# Mutating a nanobody against a BrnT family toxin

Our target is a BrnT family toxin from the Microgenomates group, or possibly one domain of it. The site is mostly strand, including Lys, Val, Ile, Tyr and Arg side chains, with a short loop and a piece of helix alongside.

The target sequence: MTRIKIKKLVWDEWNIKHIEKHNATVREAEEAVKNFITHIKGKNGRYIAMGRSGTRLMSLVVRRISAGVYYPVSVRDSSRKERKEIYEKEKV

The starting nanobody: QVQLVESGGGLVQAGGSLRLSCTASGRTISTYSMAWFRQAPGKEREFLATVGPSGRVTYYMDSVKGRFTISRDKGKNTVYLQMDSLKPEDTAVYYCTALDLRSDPFAYWGQGTQVTVSS

Predicted starting complex, target first:
């Protein structure tokens, strides 16, 4: 599968509030998408997009709405396993 | 399970306005975000706008921002799309849908409503 392109994130009251439990903000999520590093394909049209907001390495669980348009279901710090994947990609 | 019925489409001259409605039945949609899409013949379905459960958080694609306004009523089972400054390229079948974050596919689709903008 080729690299996904995230052109726009769609926000509503639910996902804004939901990411707060991981101490994440819309601004940080948008920055991570602009500083996109890699992604993992999930099930049912979902992806884990990984990128940086400043020094913070973040993972966004996103659902594809249409071409280039994604809905973040969760935004959090990247896990240890995800960070390993990112570091391997950045070495190349 | 949600049944969605779009209405309010029609033929309008360029520069004109239309107001589309989407009424949900079979289940309340008050806790869901609602969205409008459109599809012209031979093209992929295009996301246009979304409105959250409160009616206060909205997002628009650049192609319609400033011309279209999405809203929902106090009962939150009816969603509207006010379309102003219509252009011939807005000609399409318009669909509304509920964003169900726990289900896949994300869509409960109605039959749509045809909007035709003449020059």
């Amino acid at each position: 599968m080729t690299r996904i392109k995230i052109k726009k994130l769609v926000w509503d009251e639910w996902n804004i509030k939901h990411i707060e439990k991981h101490n994440a903000t819309v601004r940080e999520a948008e920055e991570a998408v602009k500083n996109f590093i890699t992604h993992i394909k999930g099930k049912n049209g979902r992806y884990i997009a990984m990128g940086r907001s400043g020094t913070r390495l973040m993972s966004l669980v996103v659902r594809r709405i249409s071409a280039g348009v994604y809905y973040p279901v969760s935004v959090r710090d990247s896990s240890r396993k995800e960070r390993k994947e990112i570091y391997e990609k950045e070495k190349v | 399970q949600v049944q969605l019925v779009e209405s309010g489409g029609g033929l309008v001259q360029a520069g004109g306005s239309l107001r589309l409605s989407c009424t949900a039945s079979g289940r309340t949609i008050s806790t869901y975000s609602m969205a409008w899409f459109r599809q012209a013949p031979g093209k992929e379905r295009e996301f246009l706008a979304t409105v959250g459960p409160s009616g206060r958080v909205t997002y628009y694609m650049d192609s319609v921002k400033g011309r279209f306004t999405i809203s929902r009523d106090k009962g939150k089972n009816t969603v509207y799309l006010q379309m102003d400054s219509l252009k011939p390229e807005d000609t399409a079948v318009y669909y509304c849908t509920a964003l169900d974050l726990r289900s896949d596919p994300f869509a409960y689709w109605g039959q749509g409503t045809q909007v035709t903008v003449s020059s």

Numbering is sequential along each chain and follows no antibody scheme. All structures and effects on binding here are predicted, and none is measured. We compare each mutant with the parent, meaning the best design so far.

At the outset, the binder's CDR2 lies along target Val10, Trp11 and Glu13, and Ser33 in CDR1 hydrogen-bonds to target Asp12. CDR3 meets the target's Trp14, Arg46, Arg63 and Tyr71, while the framework touches its Lys8, Val10, Ile65 and Val69.

## Tyr59→Glu/Asp104→Phe

Tyr59→Glu/Asp104→Phe is computed to be neutral. In CDR2, Glu59 keeps the tyrosine's packing on target Val10 and Trp11 and adds a salt bridge to Lys8. In CDR3, Phe104 rests on target Arg63, where the aspartate only grazed Asn44. But binder Leu99 leaves target Tyr71, and Asp100 loses its backbone hydrogen bond to Arg63, so gains and losses may cancel. The parent stays.

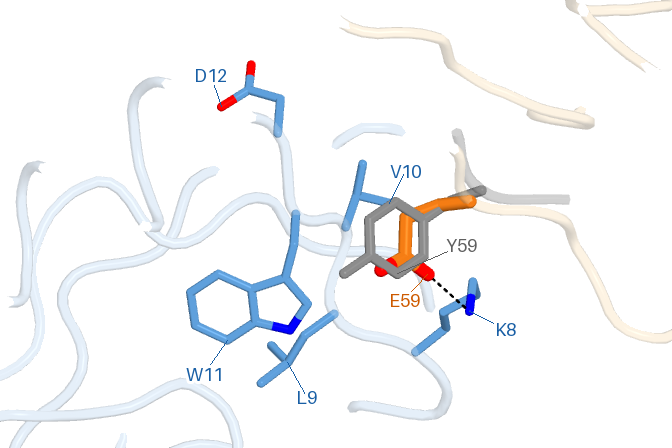
Tyr59→Glu beside target Lys8 to Asp12, with the old side chain gray, the new one orange and target residues blue. The close-ups each come from a single predicted structure, whose polar contacts are dashed; some don't hold up in repeat predictions, and the text doesn't count them.

## Ser54→Ala/Leu99→Pro

This pair is computed to be unfavorable, and we drop it. Ser54 hydrogen-bonds to target Glu13 through both side chain and backbone, and Leu99 leans on target Tyr71. Neither replacement holds a steady contact. Binder Pro105 and Phe106 take over at Tyr71, but Tyr60 loses its backbone bond to target Lys8. Either mutation could be responsible.

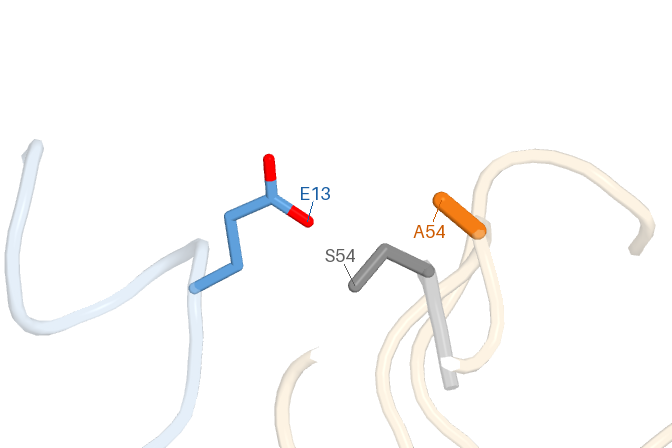
Ser54→Ala next to target Glu13.

## Tyr59→Val

On its own, Tyr59→Val is computed to be favorable. Valine still covers target Val10 and Trp11 and also touches Lys8. Binder Asp62 gains a salt bridge to that lysine and Val57 reaches target Ile16, though a few contacts elsewhere fade. A short, branched side chain plausibly lets the binder settle closer against this strand. This becomes the parent.

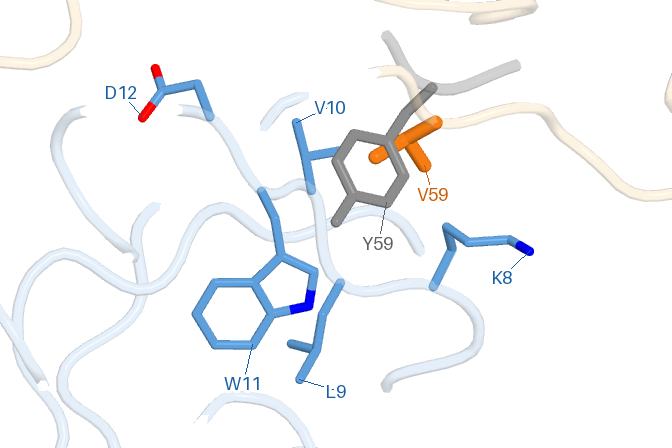
Tyr59→Val against target Lys8, Val10 and Trp11.

## Arg56→Ile/Val59→Tyr/Phe106→Tyr

The three together are computed to be strongly unfavorable. Ile56 gives up the arginine's faint touch on target Glu13, and Tyr106, replacing a residue with no steady contact, only brushes Arg63. Tyr59 meets the same target residues as valine, but binder Val57 leaves Ile16. These small shifts hardly explain so large a drop. We keep the parent.

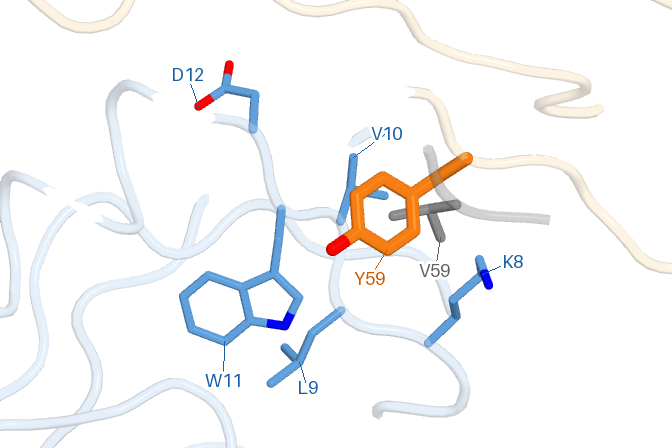
Val59→Tyr beside target Lys8 to Asp12.

## Ser33→Lys/Arg102→Val

Here the computed effect is strongly unfavorable. Lys33 turns the serine's hydrogen bond with target Asp12 into a salt bridge. Val102 packs on target Trp14 and makes a backbone bond to Arg46, which the arginine scarcely reached. Yet binder Phe47 and Thr50 come off target Val10, and Ser54 loses its backbone bond to Glu13. Attractive local contacts may cost the wider fit, and neither mutation is kept.

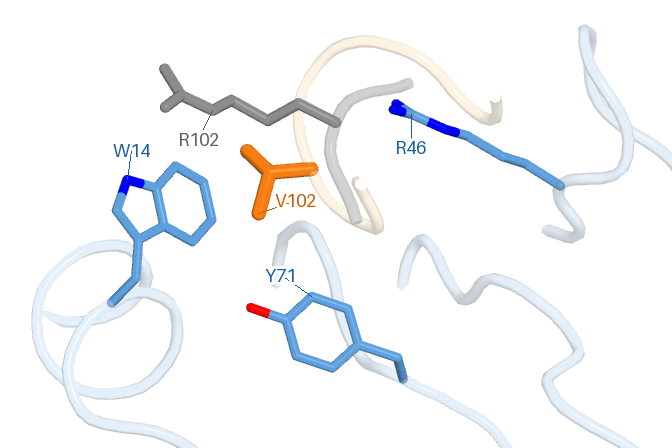
Arg102→Val among target Trp14, Arg46 and Tyr71.

## Ser54→His

Ser54→His is computed to make no real difference. Histidine stays against target Glu13 without the serine's hydrogen bonds, while the backbone of binder Gly55, Arg56 and Val57 bonds to the glutamate instead. The loop seems able to hold Glu13 in more than one way. Ser54 remains.

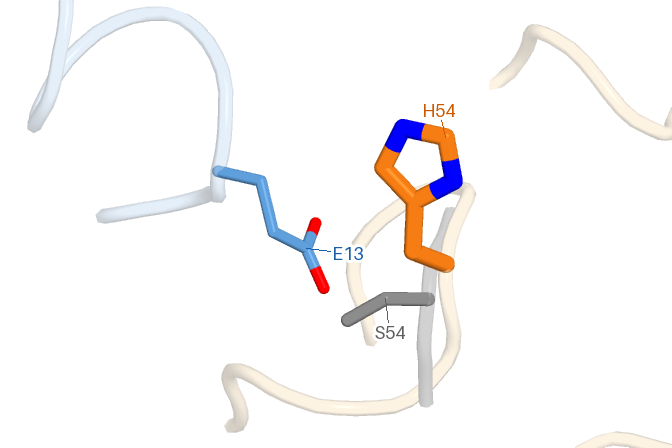
Ser54→His alongside target Glu13.

## Asp104→Gly/Phe106→Leu

This CDR3 pair is computed to be favorable. Neither old residue has a steady target contact in the parent. Now Leu106 packs on target Ile65, and both Gly104 and Leu101 make backbone hydrogen bonds to Arg63. Glycine's flexibility may help the loop turn its carbonyls toward the arginine, though we cannot divide the credit. Both mutations go forward.

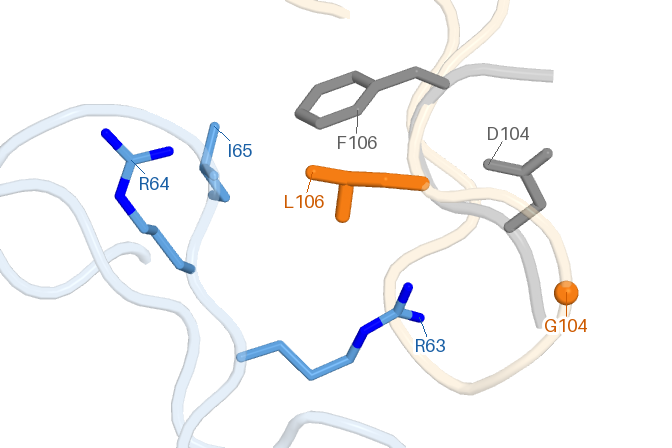
Asp104→Gly/Phe106→Leu near target Arg63, Arg64 and Ile65.

## Val59→Tyr

Alone, Val59→Tyr is computed to be strongly unfavorable. In this parent, valine sits on target Lys8 and Val10, whereas tyrosine touches Trp11 instead. Binder Val57 also loses target Trp11 and Ile16, suggesting that the ring pushes CDR2 out of place. The same reversion may account for much of the earlier triple mutant's drop. Valine stays.

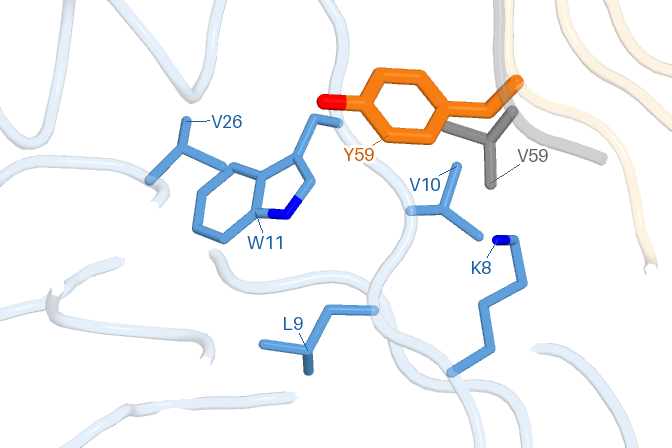
Val59→Tyr with target Lys8 to Trp11 and Val26.

## Ser33→Trp/Gly55→His/Leu99→Ile

For this mutant, the computed result is strongly unfavorable. Trp33 spreads over target Val10, Asp12 and Tyr71 but lacks the serine's hydrogen bond. His55 loses glycine's slight touch on target Glu13, and position 99 makes no steady contact before or after. As with Lys33, binder Phe47 and Thr50 leave Val10, which hints that bulk at 33 displaces the binder. The parent stands.

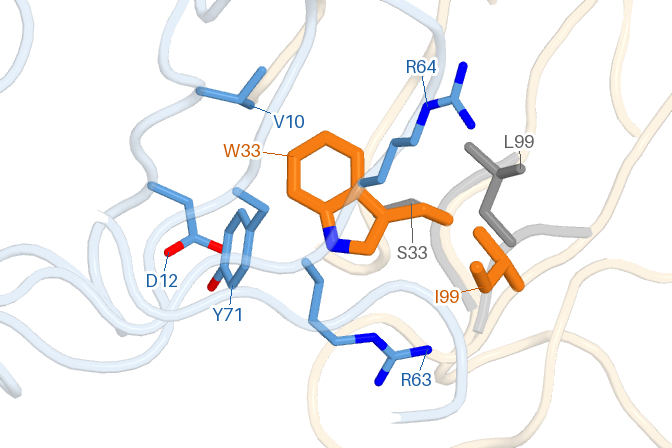
Ser33→Trp and Leu99→Ile near target Val10, Asp12, Arg63, Arg64 and Tyr71, with the old binder laid onto the new pose.

## Ser33→Phe/Leu106→Asp

Ser33→Phe/Leu106→Asp is computed to be unfavorable, so we set it aside. Phe33 trades the hydrogen bond to target Asp12 for packing on Val10 and Tyr71. Asp106, a poor partner for a hydrophobic side chain, loses leucine's contact with target Ile65. Once more, a large residue at 33 coincides with binder Phe47 and Thr50 leaving Val10 and Ser54 losing its backbone bond to Glu13.

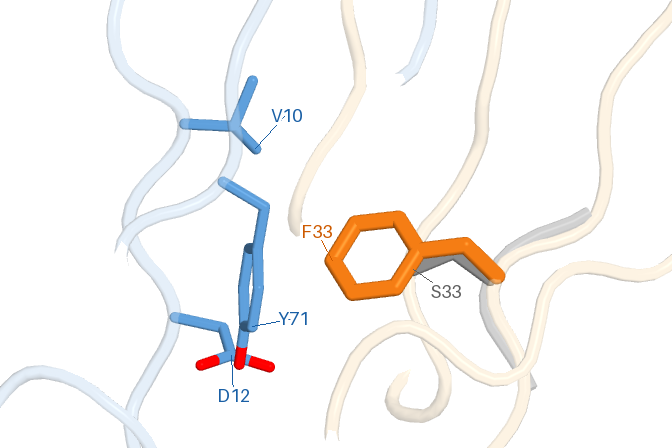
Ser33→Phe by target Val10, Asp12 and Tyr71, with the old binder laid onto the new pose.

## Leu101→Asn

The computed effect of Leu101→Asn is neutral. Asparagine keeps the leucine's contact with target Tyr71 but not its packing on Ile65 or its backbone bond to Arg63, and neighboring CDR3 bonds go too. Binder Phe37 moves onto Ile65, which may partly compensate. We retain leucine.

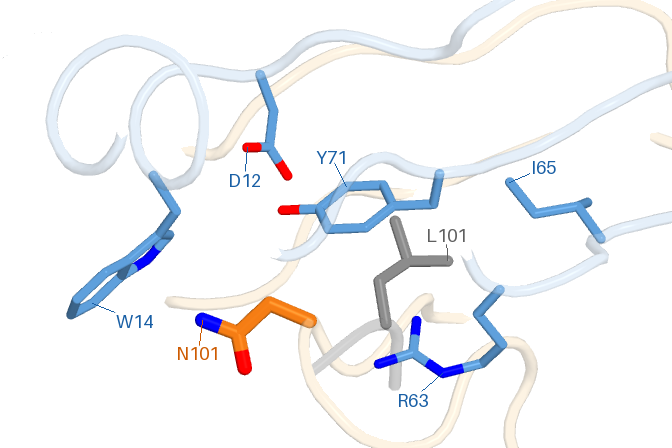
Leu101→Asn among target Asp12, Trp14, Arg63, Ile65 and Tyr71.

## Arg56→Ile/Val57→Gln

Together these are computed to be unfavorable. Position 56 only skims target Glu13 with either residue. Gln57 keeps valine's contacts with target Asp12, Glu13 and Ile16 but loses Trp11. A polar amide may suit that partly hydrophobic patch less well, although the pair does not isolate it. The parent is unchanged.

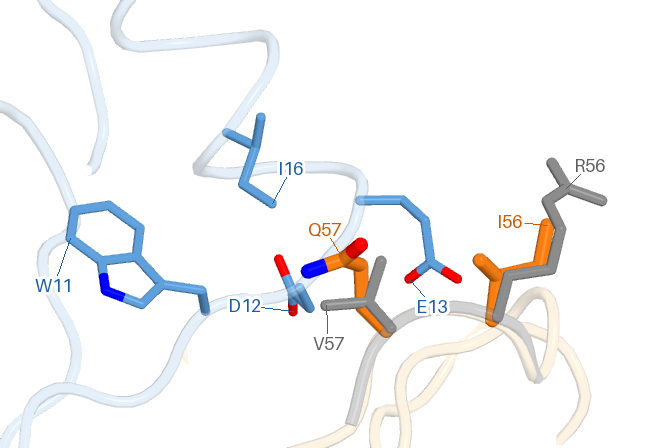
Arg56→Ile/Val57→Gln beside target Trp11, Asp12, Glu13 and Ile16.

## Ser33→Gly/Arg102→Leu/Ser103→Glu

This combination is computed to be strongly unfavorable, and we discard it. In the parent, Ser33 bonds to target Asp12, Arg102 packs on Trp14 with a backbone bond to Arg46, and Ser103 grazes Arg63. The mutant cannot be placed reliably on the target, so there are no new contacts to interpret.

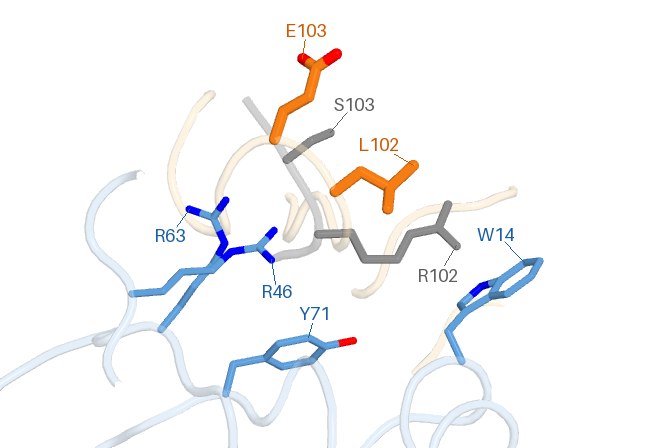
Arg102→Leu and Ser103→Glu with target Trp14, Arg46, Arg63 and Tyr71.

## Gly52→Asp/Val57→Leu

These CDR2 mutations are computed to be about neutral. Where glycine lightly touches target Asp12 and Glu13, Asp52 presses on Asp12 and brings a like charge near Glu13. Leu57 keeps only Asp12 of valine's partners, and binder Ser33 and Ser54 each lose a hydrogen bond. A new salt bridge from binder Arg56 to Glu13 may offset this, but the tolerance is hard to explain. Neither is adopted.

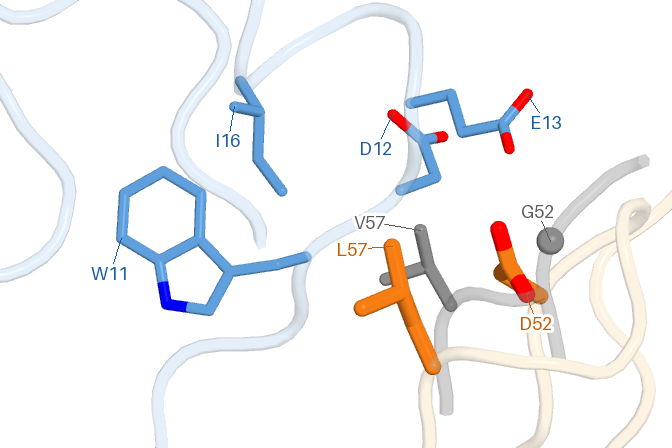
Gly52→Asp/Val57→Leu facing target Trp11, Asp12, Glu13 and Ile16.

## Ser33→Thr/Ser54→Lys/Arg56→Ile

This triple mutant is computed to be favorable. Thr33 preserves the hydrogen bond to target Asp12. Lys54 loses the serine's side-chain bond to target Glu13 but keeps the backbone bond and packing, without forming a salt bridge. Ile56 now packs on Glu13, which arginine hardly touched, and the backbones of Ile56 and Val57 bond to it too. That closer wrap may explain the gain, though Ile56 also appears in unfavorable mutants and no single mutation earns the credit. We have a new parent.

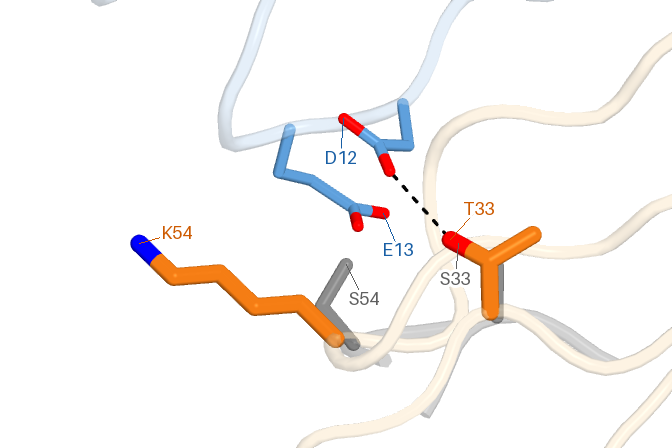
Ser33→Thr and Ser54→Lys next to target Asp12 and Glu13.

## Gly52→His

Gly52→His is computed to be strongly unfavorable. The ring packs on target Asp12, which glycine only brushed, while binder Lys54 and Ile56 lose their backbone bonds to Glu13. Aspartate was tolerated here in a different parent and alongside Leu57, so the trouble may be the larger ring in this closely wrapped loop. Glycine stays.

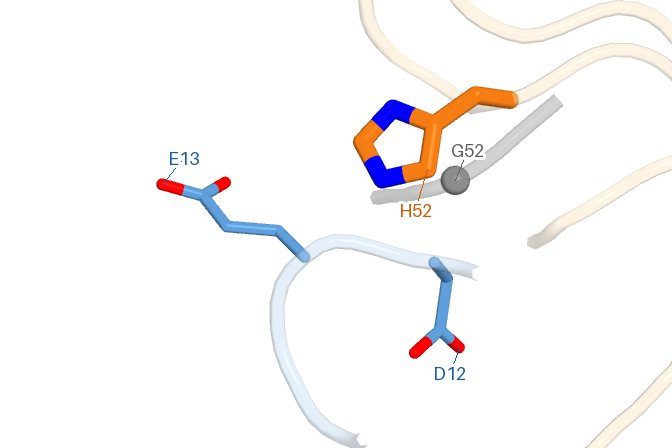
Gly52→His beside target Asp12 and Glu13.

## What this target wants

The best design carries Ser33→Thr/Ser54→Lys/Arg56→Ile/Tyr59→Val/Asp104→Gly/Phe106→Leu. Its computed change from the start is strongly favorable, and its predicted interface is confident.

Its sequence: QVQLVESGGGLVQAGGSLRLSCTASGRTISTYTMAWFRQAPGKEREFLATVGPKGIVTVYMDSVKGRFTISRDKGKNTVYLQMDSLKPEDTAVYYCTALDLRSGPLAYWGQGTQVTVSS

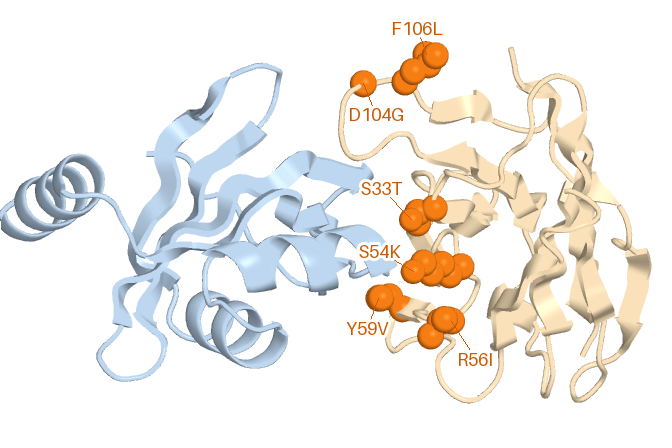
The final complex, with the target pale blue, the binder pale orange and the side chains that differ from the start as orange spheres.

The predictions favor compact side chains along the target's stretch from Lys8 to Ile16. The clearest case is valine rather than tyrosine at binder position 59, with Val57 nearby on target Trp11 and Ile16. Binder Phe47 and Thr50 cover target Val10, while Tyr60, Met61 and an acidic Asp62 hold Lys8. At 33, a small hydroxyl, serine or threonine, suits target Asp12.

The target's charged residues are often best met by backbone in these models. Binder positions 54, 56 and 57 hold Glu13 that way, with latitude in the side chain at 54. In CDR3, Asp100, Leu101 and Gly104 do the same for Arg63, and Arg102 for Arg46 while it packs on Trp14. Leucines at 99 and 101 cover target Ile65, and Leu101 also meets Tyr71, though asparagine is tolerated there. Leu106 is no longer among the final contacts.

The predictions argue against tyrosine at 59 and histidine at 52 and, less directly, against bulk at 33 or glutamine at 57. An added salt bridge or aromatic contact is no guarantee of a predicted gain when the rest of the interface shifts to make room for it.